# Fitting a nanobody to PqqD

Our target is coenzyme PQQ synthesis protein D (PqqD) from Ruminococcus, possibly just one domain of it.

Target sequence: MKLDPRFLTHETKGEHYMISTSNTSFKGIVKNNETAAFIIECLKSDITESAVVDKLLAEYKDADRKTVERDVTNTISKLRSIGAINE

Starting nanobody, 124 residues: DVQLVESGGGLVQAGGSLRLSCAASGFNISDLVGYWGRQAPGKGREWVSGIFGDGDSVAYASSVKGRFTISRDNAKNTLYLQMNNLKPEDTALYYCARYEDGGGSDMTFLPAHWGQGTQVTVSS

In silico complex, binder last:
Amino acid sequence: MKLDPRFLTHETKGEHYMISTSNTSFKGIVKNNETAAFIIECLKSDITESAVVDKLLAEYKDADRKTVERDVTNTISKLRSIGAINE
Amino acid sequence: DVQLVESGGGLVQAGGSLRLSCAASGFNISDLVGYWGRQAPGKGREWVSGIFGDGDSVAYASSVKGRFTISRDNAKNTLYLQMNNLKPEDTALYYCARYEDGGGSDMTFLPAHWGQGTQVTVSS
């Protein structure tokens, strides 16, 4: 799976945004926390959900795997709901 | 009564410059993410530029980076787009939008409110 290239990311002072740049069904801006922003960065290359989980656990050494798996699944589900994921 | 009114469009030759204005009323432009979008004939709407945070961070679509500059004047409650080195492919209806800060969650979808637009036509 991969982030649709019509979606761009922007970060400033710890604020993370994702912007639809083309005529998509979603017509707004997404404000993301650090975890969601990390997941979206992973998705800029073709990647599996399990590989995203592994990357998060490598970056956040104290993170619980079950919590990370849930966060990754929920984030990807939300991205799919606005058409931001290419399978 | 929230309103966004774009102005400053017109006909210009390639290589020329225009400055677009977006006058806001009913809210403070300083409190929100502001952006410019455009719609070319026969194409969908596309994002052009945004101004974020306290107004000290900006982003641009790759097609306009280095040529366009977004800015905000909080005292005049106005968003600007300075467009330099204009090309025929920049011909479009240009509109500004604002987004309310949604707060709170891991991913927040911020709805947009749009102006009516101002036409920019770039001739060769």

The site spans target strands carrying H10, Y17, I19 and I29 through N32, neighboring loops, and a helix running past T75, K78, L79 and I82. Numbering is sequential along each chain, rather than by an antibody scheme.

All structures and outcomes here are computed predictions, not measurements. Each mutant is compared with the baseline, the best design so far. We begin with a nanobody that cannot be placed reliably on the target.

## 1. F109W

Q: Is the F109W mutant, altered in CDR3, a stronger binder?

A: No, it is predicted to bind about as well. The larger ring is modelled against the target's K27, V30 and I82, but we have no dependable phenylalanine contacts to compare. We keep F109.

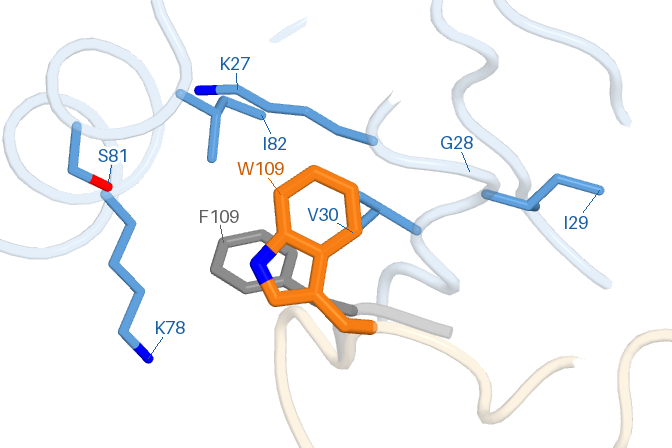
F109W, with the old side chain gray, the new one orange, and target residues including K27, V30 and I82 blue. Dashes in these pictures mark polar contacts in a single prediction; a bond that most other predictions lack is treated as absent in the text.

## 2. M107W

Q: Rate M107W, also in CDR3: helps, hurts, or neutral?

A: Neutral, by prediction. Tryptophan replaces a flexible chain with a broad ring that rests on the target's V30 and K78. Plausible packing alone does not make a better design, and the baseline stands.

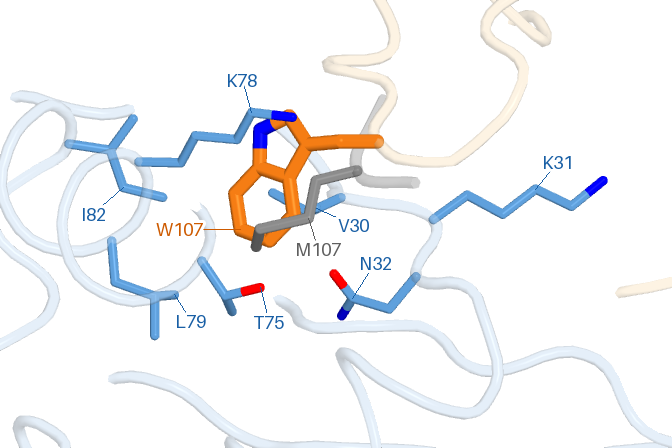
M107W beside target residues V30, K78, L79 and I82.

## 3. N28T+V58T

Q: Does N28T+V58T reduce binding to the target?

A: No, predicted binding holds. T28 in CDR1 finds no lasting partner, and T58 in CDR2 only grazes the target's H10. Both threonines seem too peripheral to matter, and neither is kept.

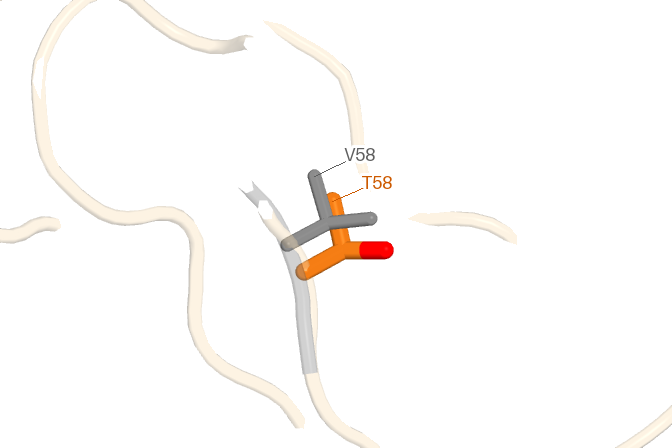
V58T, with no target residue near enough to draw.

## 4. G55E+D106G

Q: Tell me whether G55E+D106G gains or loses affinity for the target.

A: It gains predicted affinity, and the nanobody now has a defined placement. G106 in CDR3 makes a main-chain hydrogen bond with the target's N33, while E55 in CDR2 has no consistent contact. Glycine's flexibility may let the loop reach N33, but we cannot divide the credit. Both replacements enter the baseline.

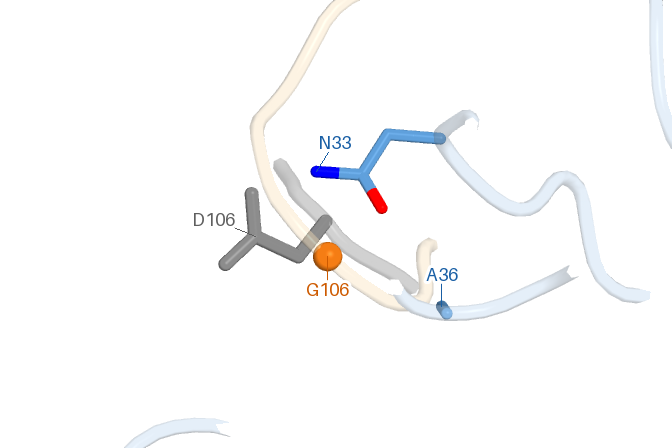
D106G near target residues N33 and A36.

## 5. S57T+G106H

Q: Will the target be bound less tightly after S57T+G106H?

A: Yes, far less tightly in the prediction, with no reliable placement. In the baseline, CDR2's S57 hydrogen-bonds to the target's H10 and lies against its T12, while G106 bonds to the target backbone. Threonine adds a methyl branch, and histidine restricts a flexible backbone. Either could be responsible, and we keep neither.

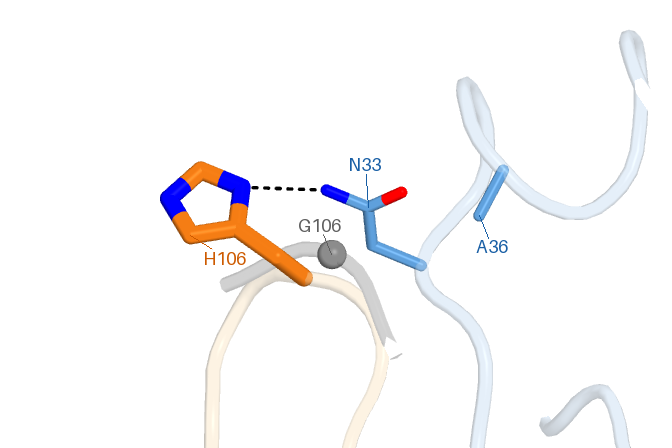
G106H near target residues N33 and A36.

## 6. F52M+G102D

Q: Is the F52M+G102D mutant a stronger binder?

A: No, it is predicted to be much weaker, and its docking is uncertain. CDR2's F52 sits against the target's H10, Y17 and I19, whereas CDR3's G102 merely brushes target K31. Methionine may substitute poorly for a flat ring, though aspartate could also disturb the loop. The baseline stays.

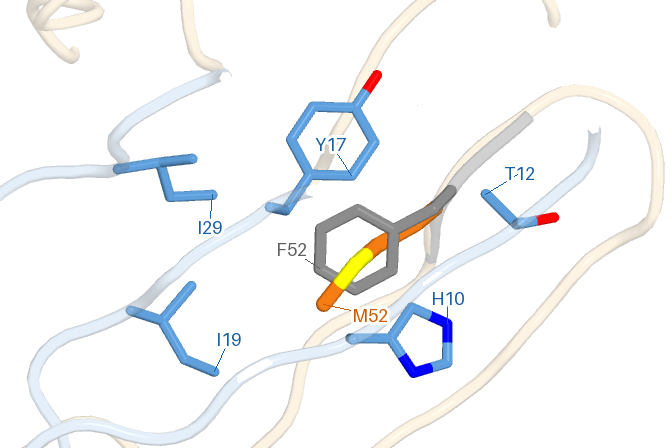
F52M among target residues H10, Y17 and I19.

## 7. S57R

Q: Rate S57R on its own: helps, hurts, or neutral?

A: It hurts predicted binding badly. Serine offers a small hydroxyl group to the target's H10 while fitting against its T12; with arginine, no trustworthy complex emerges. We can infer that a long, positive side chain is a poor match for this spot. S57 remains.

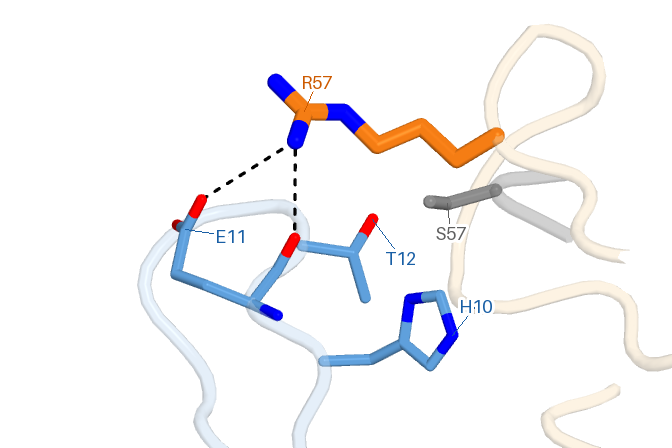
S57R beside target residues H10, E11 and T12.

## 8. L110T

Q: Does L110T, in CDR3, reduce binding to the target?

A: Yes, it reduces predicted binding and leaves the placement unresolved. L110 pairs its backbone with the target's I29 and leans on both I29 and K31. Threonine could make the same backbone bond, so the likelier problem is its shorter, more polar side chain. We retain leucine.

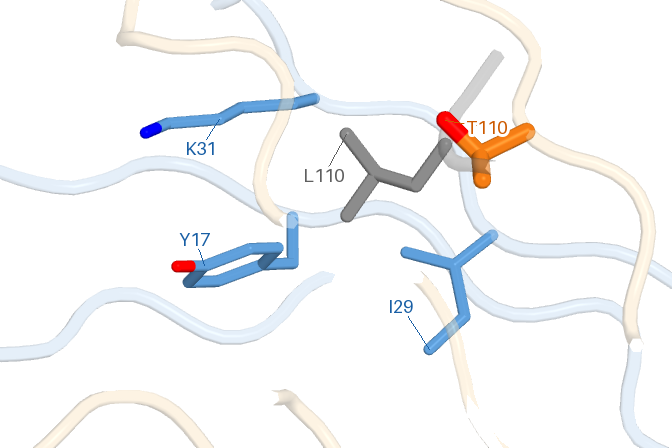
L110T with target residues Y17, I29 and K31.

## 9. F52Q+Y99R

Q: Tell me whether F52Q+Y99R gains or loses affinity.

A: It loses a great deal of predicted affinity, with no dependable docking. Two aromatic contacts go at once: F52 on the patch around target I19, and CDR3's Y99 on target G28 and I29. Polar glutamine and charged arginine probably cover these surfaces poorly, though their effects cannot be separated. Both are dropped.

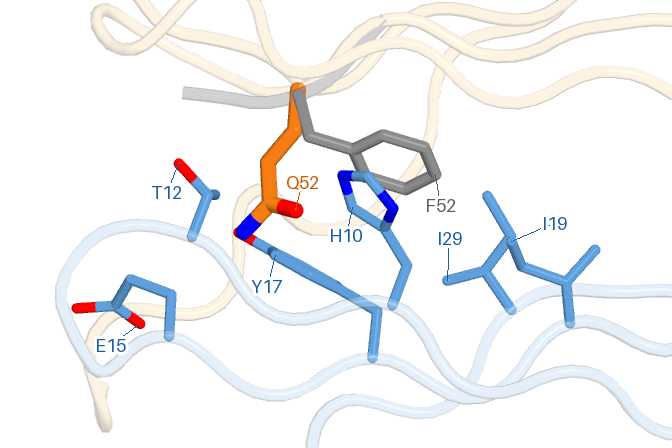
F52Q, overlaid on the earlier design's pose, with target residues H10, Y17 and I19.

## 10. F52V+L110Y

Q: Will the target be bound less tightly after F52V+L110Y?

A: Yes, predicted binding is far looser, and the orientation is unclear. Valine may fall short of the target's H10, Y17 and I19, which F52 reaches. Tyrosine may crowd the target's I29 and K31, where L110 fits. Either mismatch could explain the result, and the baseline is unchanged.

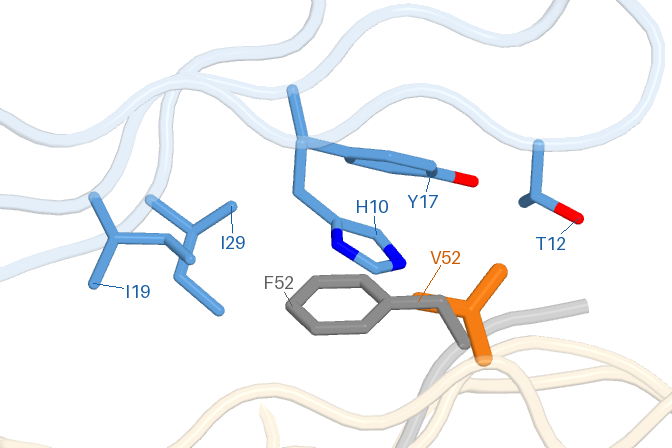
F52V, overlaid on the earlier design's pose, with target residues H10, Y17, I19 and I29.

## 11. V33L+F52V

Q: Is the V33L+F52V mutant a stronger binder?

A: No, it is computed to be far weaker, without a reliable placement. CDR1's V33 and CDR2's F52 both touch the target's Y17. Enlarging one evidently does not compensate for shrinking the other, but this tells us little about leucine alone. We discard the pair.

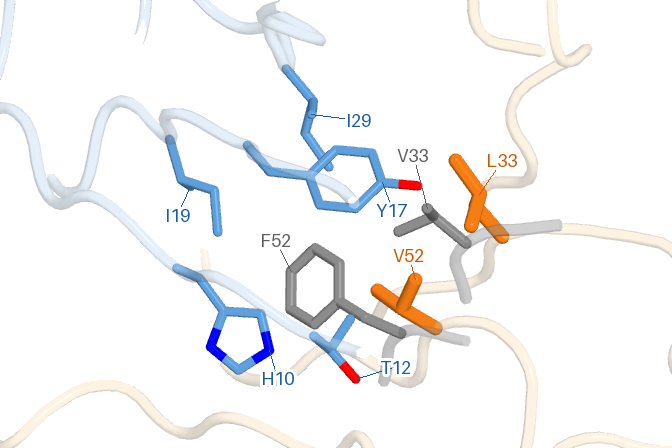
V33L+F52V around target residues H10, Y17 and I19.

## 12. F52W+S57Y

Q: Rate F52W+S57Y: helps, hurts, or neutral?

A: It hurts severely in the prediction, and no convincing complex appears. The binder's F52 and S57 share the target's H10 as a partner, so enlarging both may overcrowd that strand. Tyrosine also puts its hydroxyl much farther from the backbone than serine does. Neither replacement is kept.

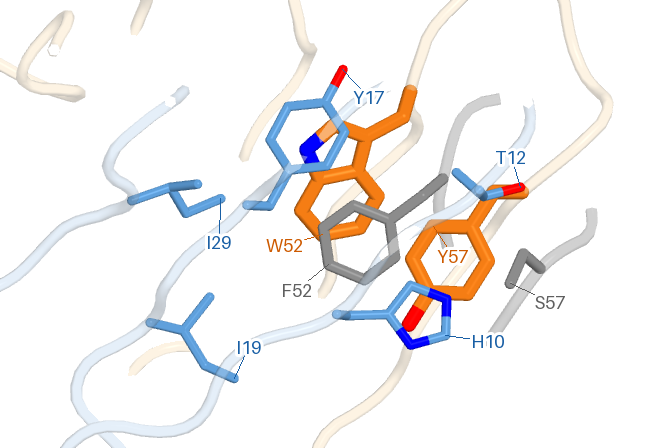
F52W+S57Y beside target residues H10, T12, Y17 and I19.

## 13. Y99A

Q: Does Y99A reduce binding to the target?

A: Yes, computed binding falls, and the docking becomes uncertain. The binder's Y99 lies over the target's G28 and I29. Glycine leaves its backbone exposed, a surface that a flat ring can cover and alanine's methyl probably cannot. Tyrosine stays.

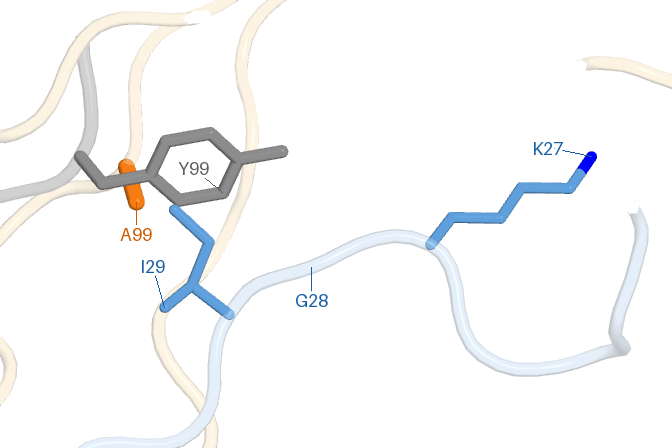
Y99A beside target residues K27, G28 and I29.

## 14. V33I

Q: Tell me whether V33I, in CDR1, gains or loses affinity.

A: It gains predicted affinity by a large margin. Valine and isoleucine both rest on the target's Y17, so the contacts alone do not explain the size of the gain. Perhaps one extra carbon fills space beside the ring while preserving valine's branching near the backbone. V33I joins the baseline.

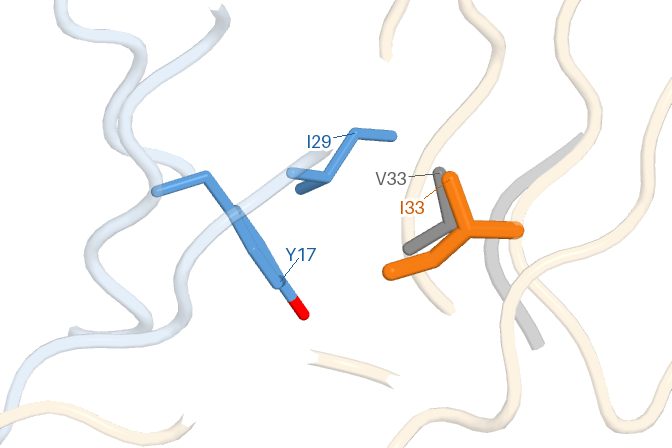
V33I with target residues Y17 and I29.

## 15. M107D

Q: Will the target be bound less tightly after M107D?

A: Yes, less tightly, as modelled. M107 nestles among the target's V30, T75, K78 and L79. Aspartate instead forms a salt bridge with target K78 and a backbone bond with target K31.

Other contacts shift too. The binder's T108 and L110 now touch target F26, and its F109 pairs backbones with target I29. However, binder Y35 leaves target I29, binder R45 leaves target K27, and binder D101 loses its salt bridge to target K31. The new contacts apparently do not repay these losses and the missing hydrophobic packing, so we keep methionine.

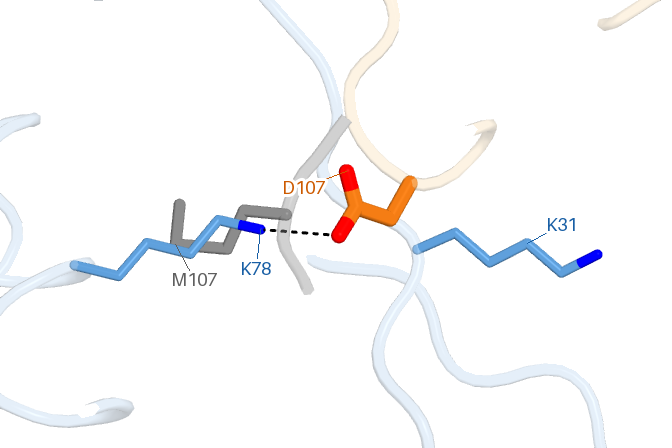
M107D with target residues K31 and K78, the old binder overlaid on the new pose.

## 16. D101E

Q: Is the D101E mutant, altered in CDR3, a stronger binder?

A: No, it is expected to bind about as well. Both acids hydrogen-bond to the target's Y17 and form a salt bridge with its K31, although glutamate gives up the packing against Y17. The carboxylate seems to matter more than the chain's length. D101 stays.

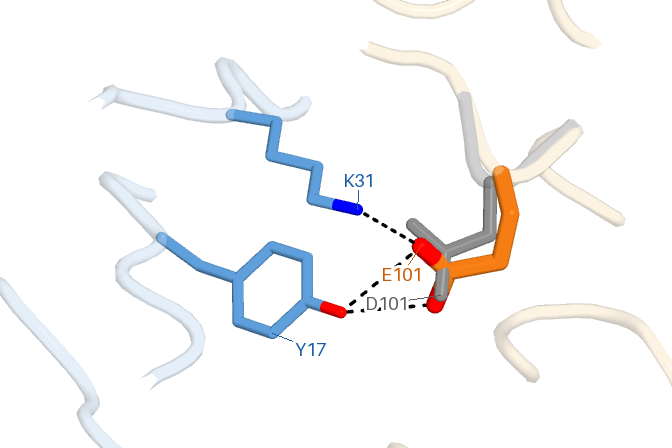
D101E with target residues Y17 and K31.

## 17. D54E+T108V

Q: Rate D54E+T108V: helps, hurts, or neutral?

A: It helps predicted binding, though the contacts do not show why. Neither acid at CDR2 position 54 has a lasting target partner, and CDR3 position 108 keeps its backbone bond to target K31. Valine suits an extended strand and might support that pairing, but neither replacement is tested alone. Both enter the baseline.

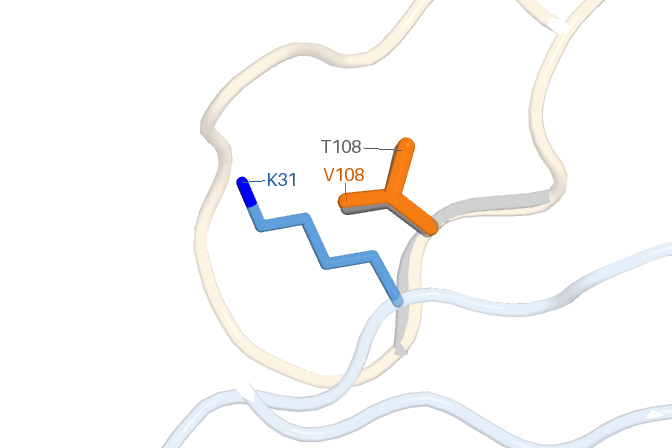
T108V beside target residue K31.

## 18. I33G

Q: Does I33G reduce binding to the target?

A: Yes, predicted binding drops sharply, and the nanobody has no clear placement. Glycine removes the side chain that meets the target's Y17 and may also loosen CDR1. Together with V33I, this suggests that well-fitted hydrophobic bulk matters here. We keep I33.

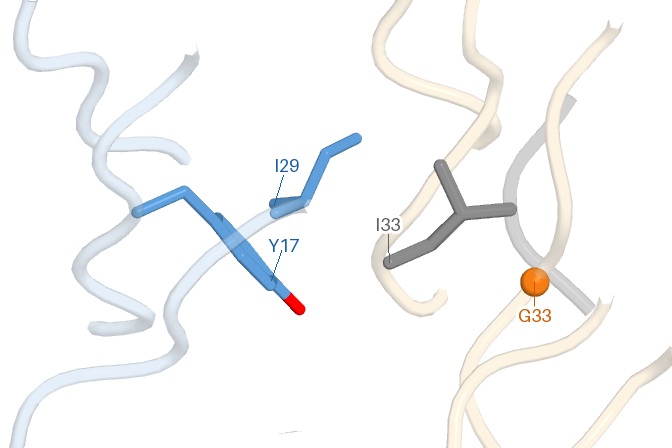
I33G with target residues Y17 and I29.

## 19. S57G+Y99K

Q: Tell me whether S57G+Y99K gains or loses affinity.

A: It loses heavily in predicted affinity, with no credible docking. In this baseline, S57 hydrogen-bonds to the target's H10 and T12, while Y99 bonds to the backbone of target K27 and covers G28 and I29. Glycine removes serine's hydroxyl, and lysine trades a ring for a positive charge near that target lysine. Both could contribute, and neither is kept.

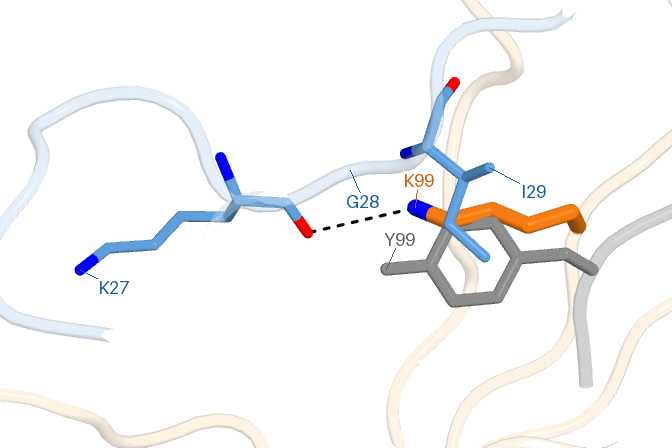
Y99K beside target residues K27, G28 and I29.

## What this target wants from a binder

The best design is mutant 17, carrying V33I+D54E+G55E+D106G+T108V relative to the start. It is predicted to bind far better than the starting nanobody, with moderate confidence in the modelled interface.

Final sequence: DVQLVESGGGLVQAGGSLRLSCAASGFNISDLIGYWGRQAPGKGREWVSGIFGEEDSVAYASSVKGRFTISRDNAKNTLYLQMNNLKPEDTALYYCARYEDGGGSGMVFLPAHWGQGTQVTVSS

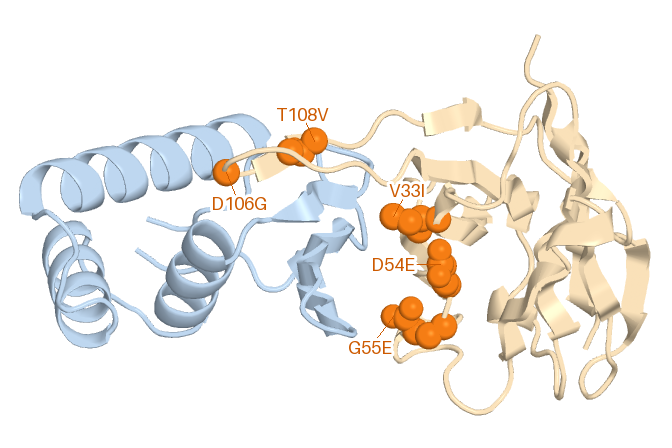
The final complex, with the target pale blue, the binder pale orange, and side chains that differ from the start as orange spheres.

The predictions favor a CDR3 that runs along the target's strand, with binder G106, V108 and L110 making backbone bonds to target N33, K31 and I29, respectively. Hydrophobic side chains accompany that pairing: binder M107 and F109 pack between target V30 and the helix, while L110 covers target I29 and K31.

Around the target's Y17, I19 and I29, they favor isoleucine at binder position 33 and aromatic rings at 52 and 99, although F52 is only ever replaced alongside another residue. The preferred polar partners are a small serine at 57, facing target H10 and T12, and either acid at 101, facing target Y17 and K31. In the final model, binder E55 also reaches target T12 and K13, and framework residues R45, E46 and W47 meet the target around its T21 to K27 loop, but their individual contributions are untested.

The predictions argue against arginine at binder position 57, aspartate at 107, threonine at 110, and stripping back the side chains at 33 or 99. They favor close fit over sheer bulk, and a new salt bridge is no assurance of improvement when it displaces hydrophobic packing.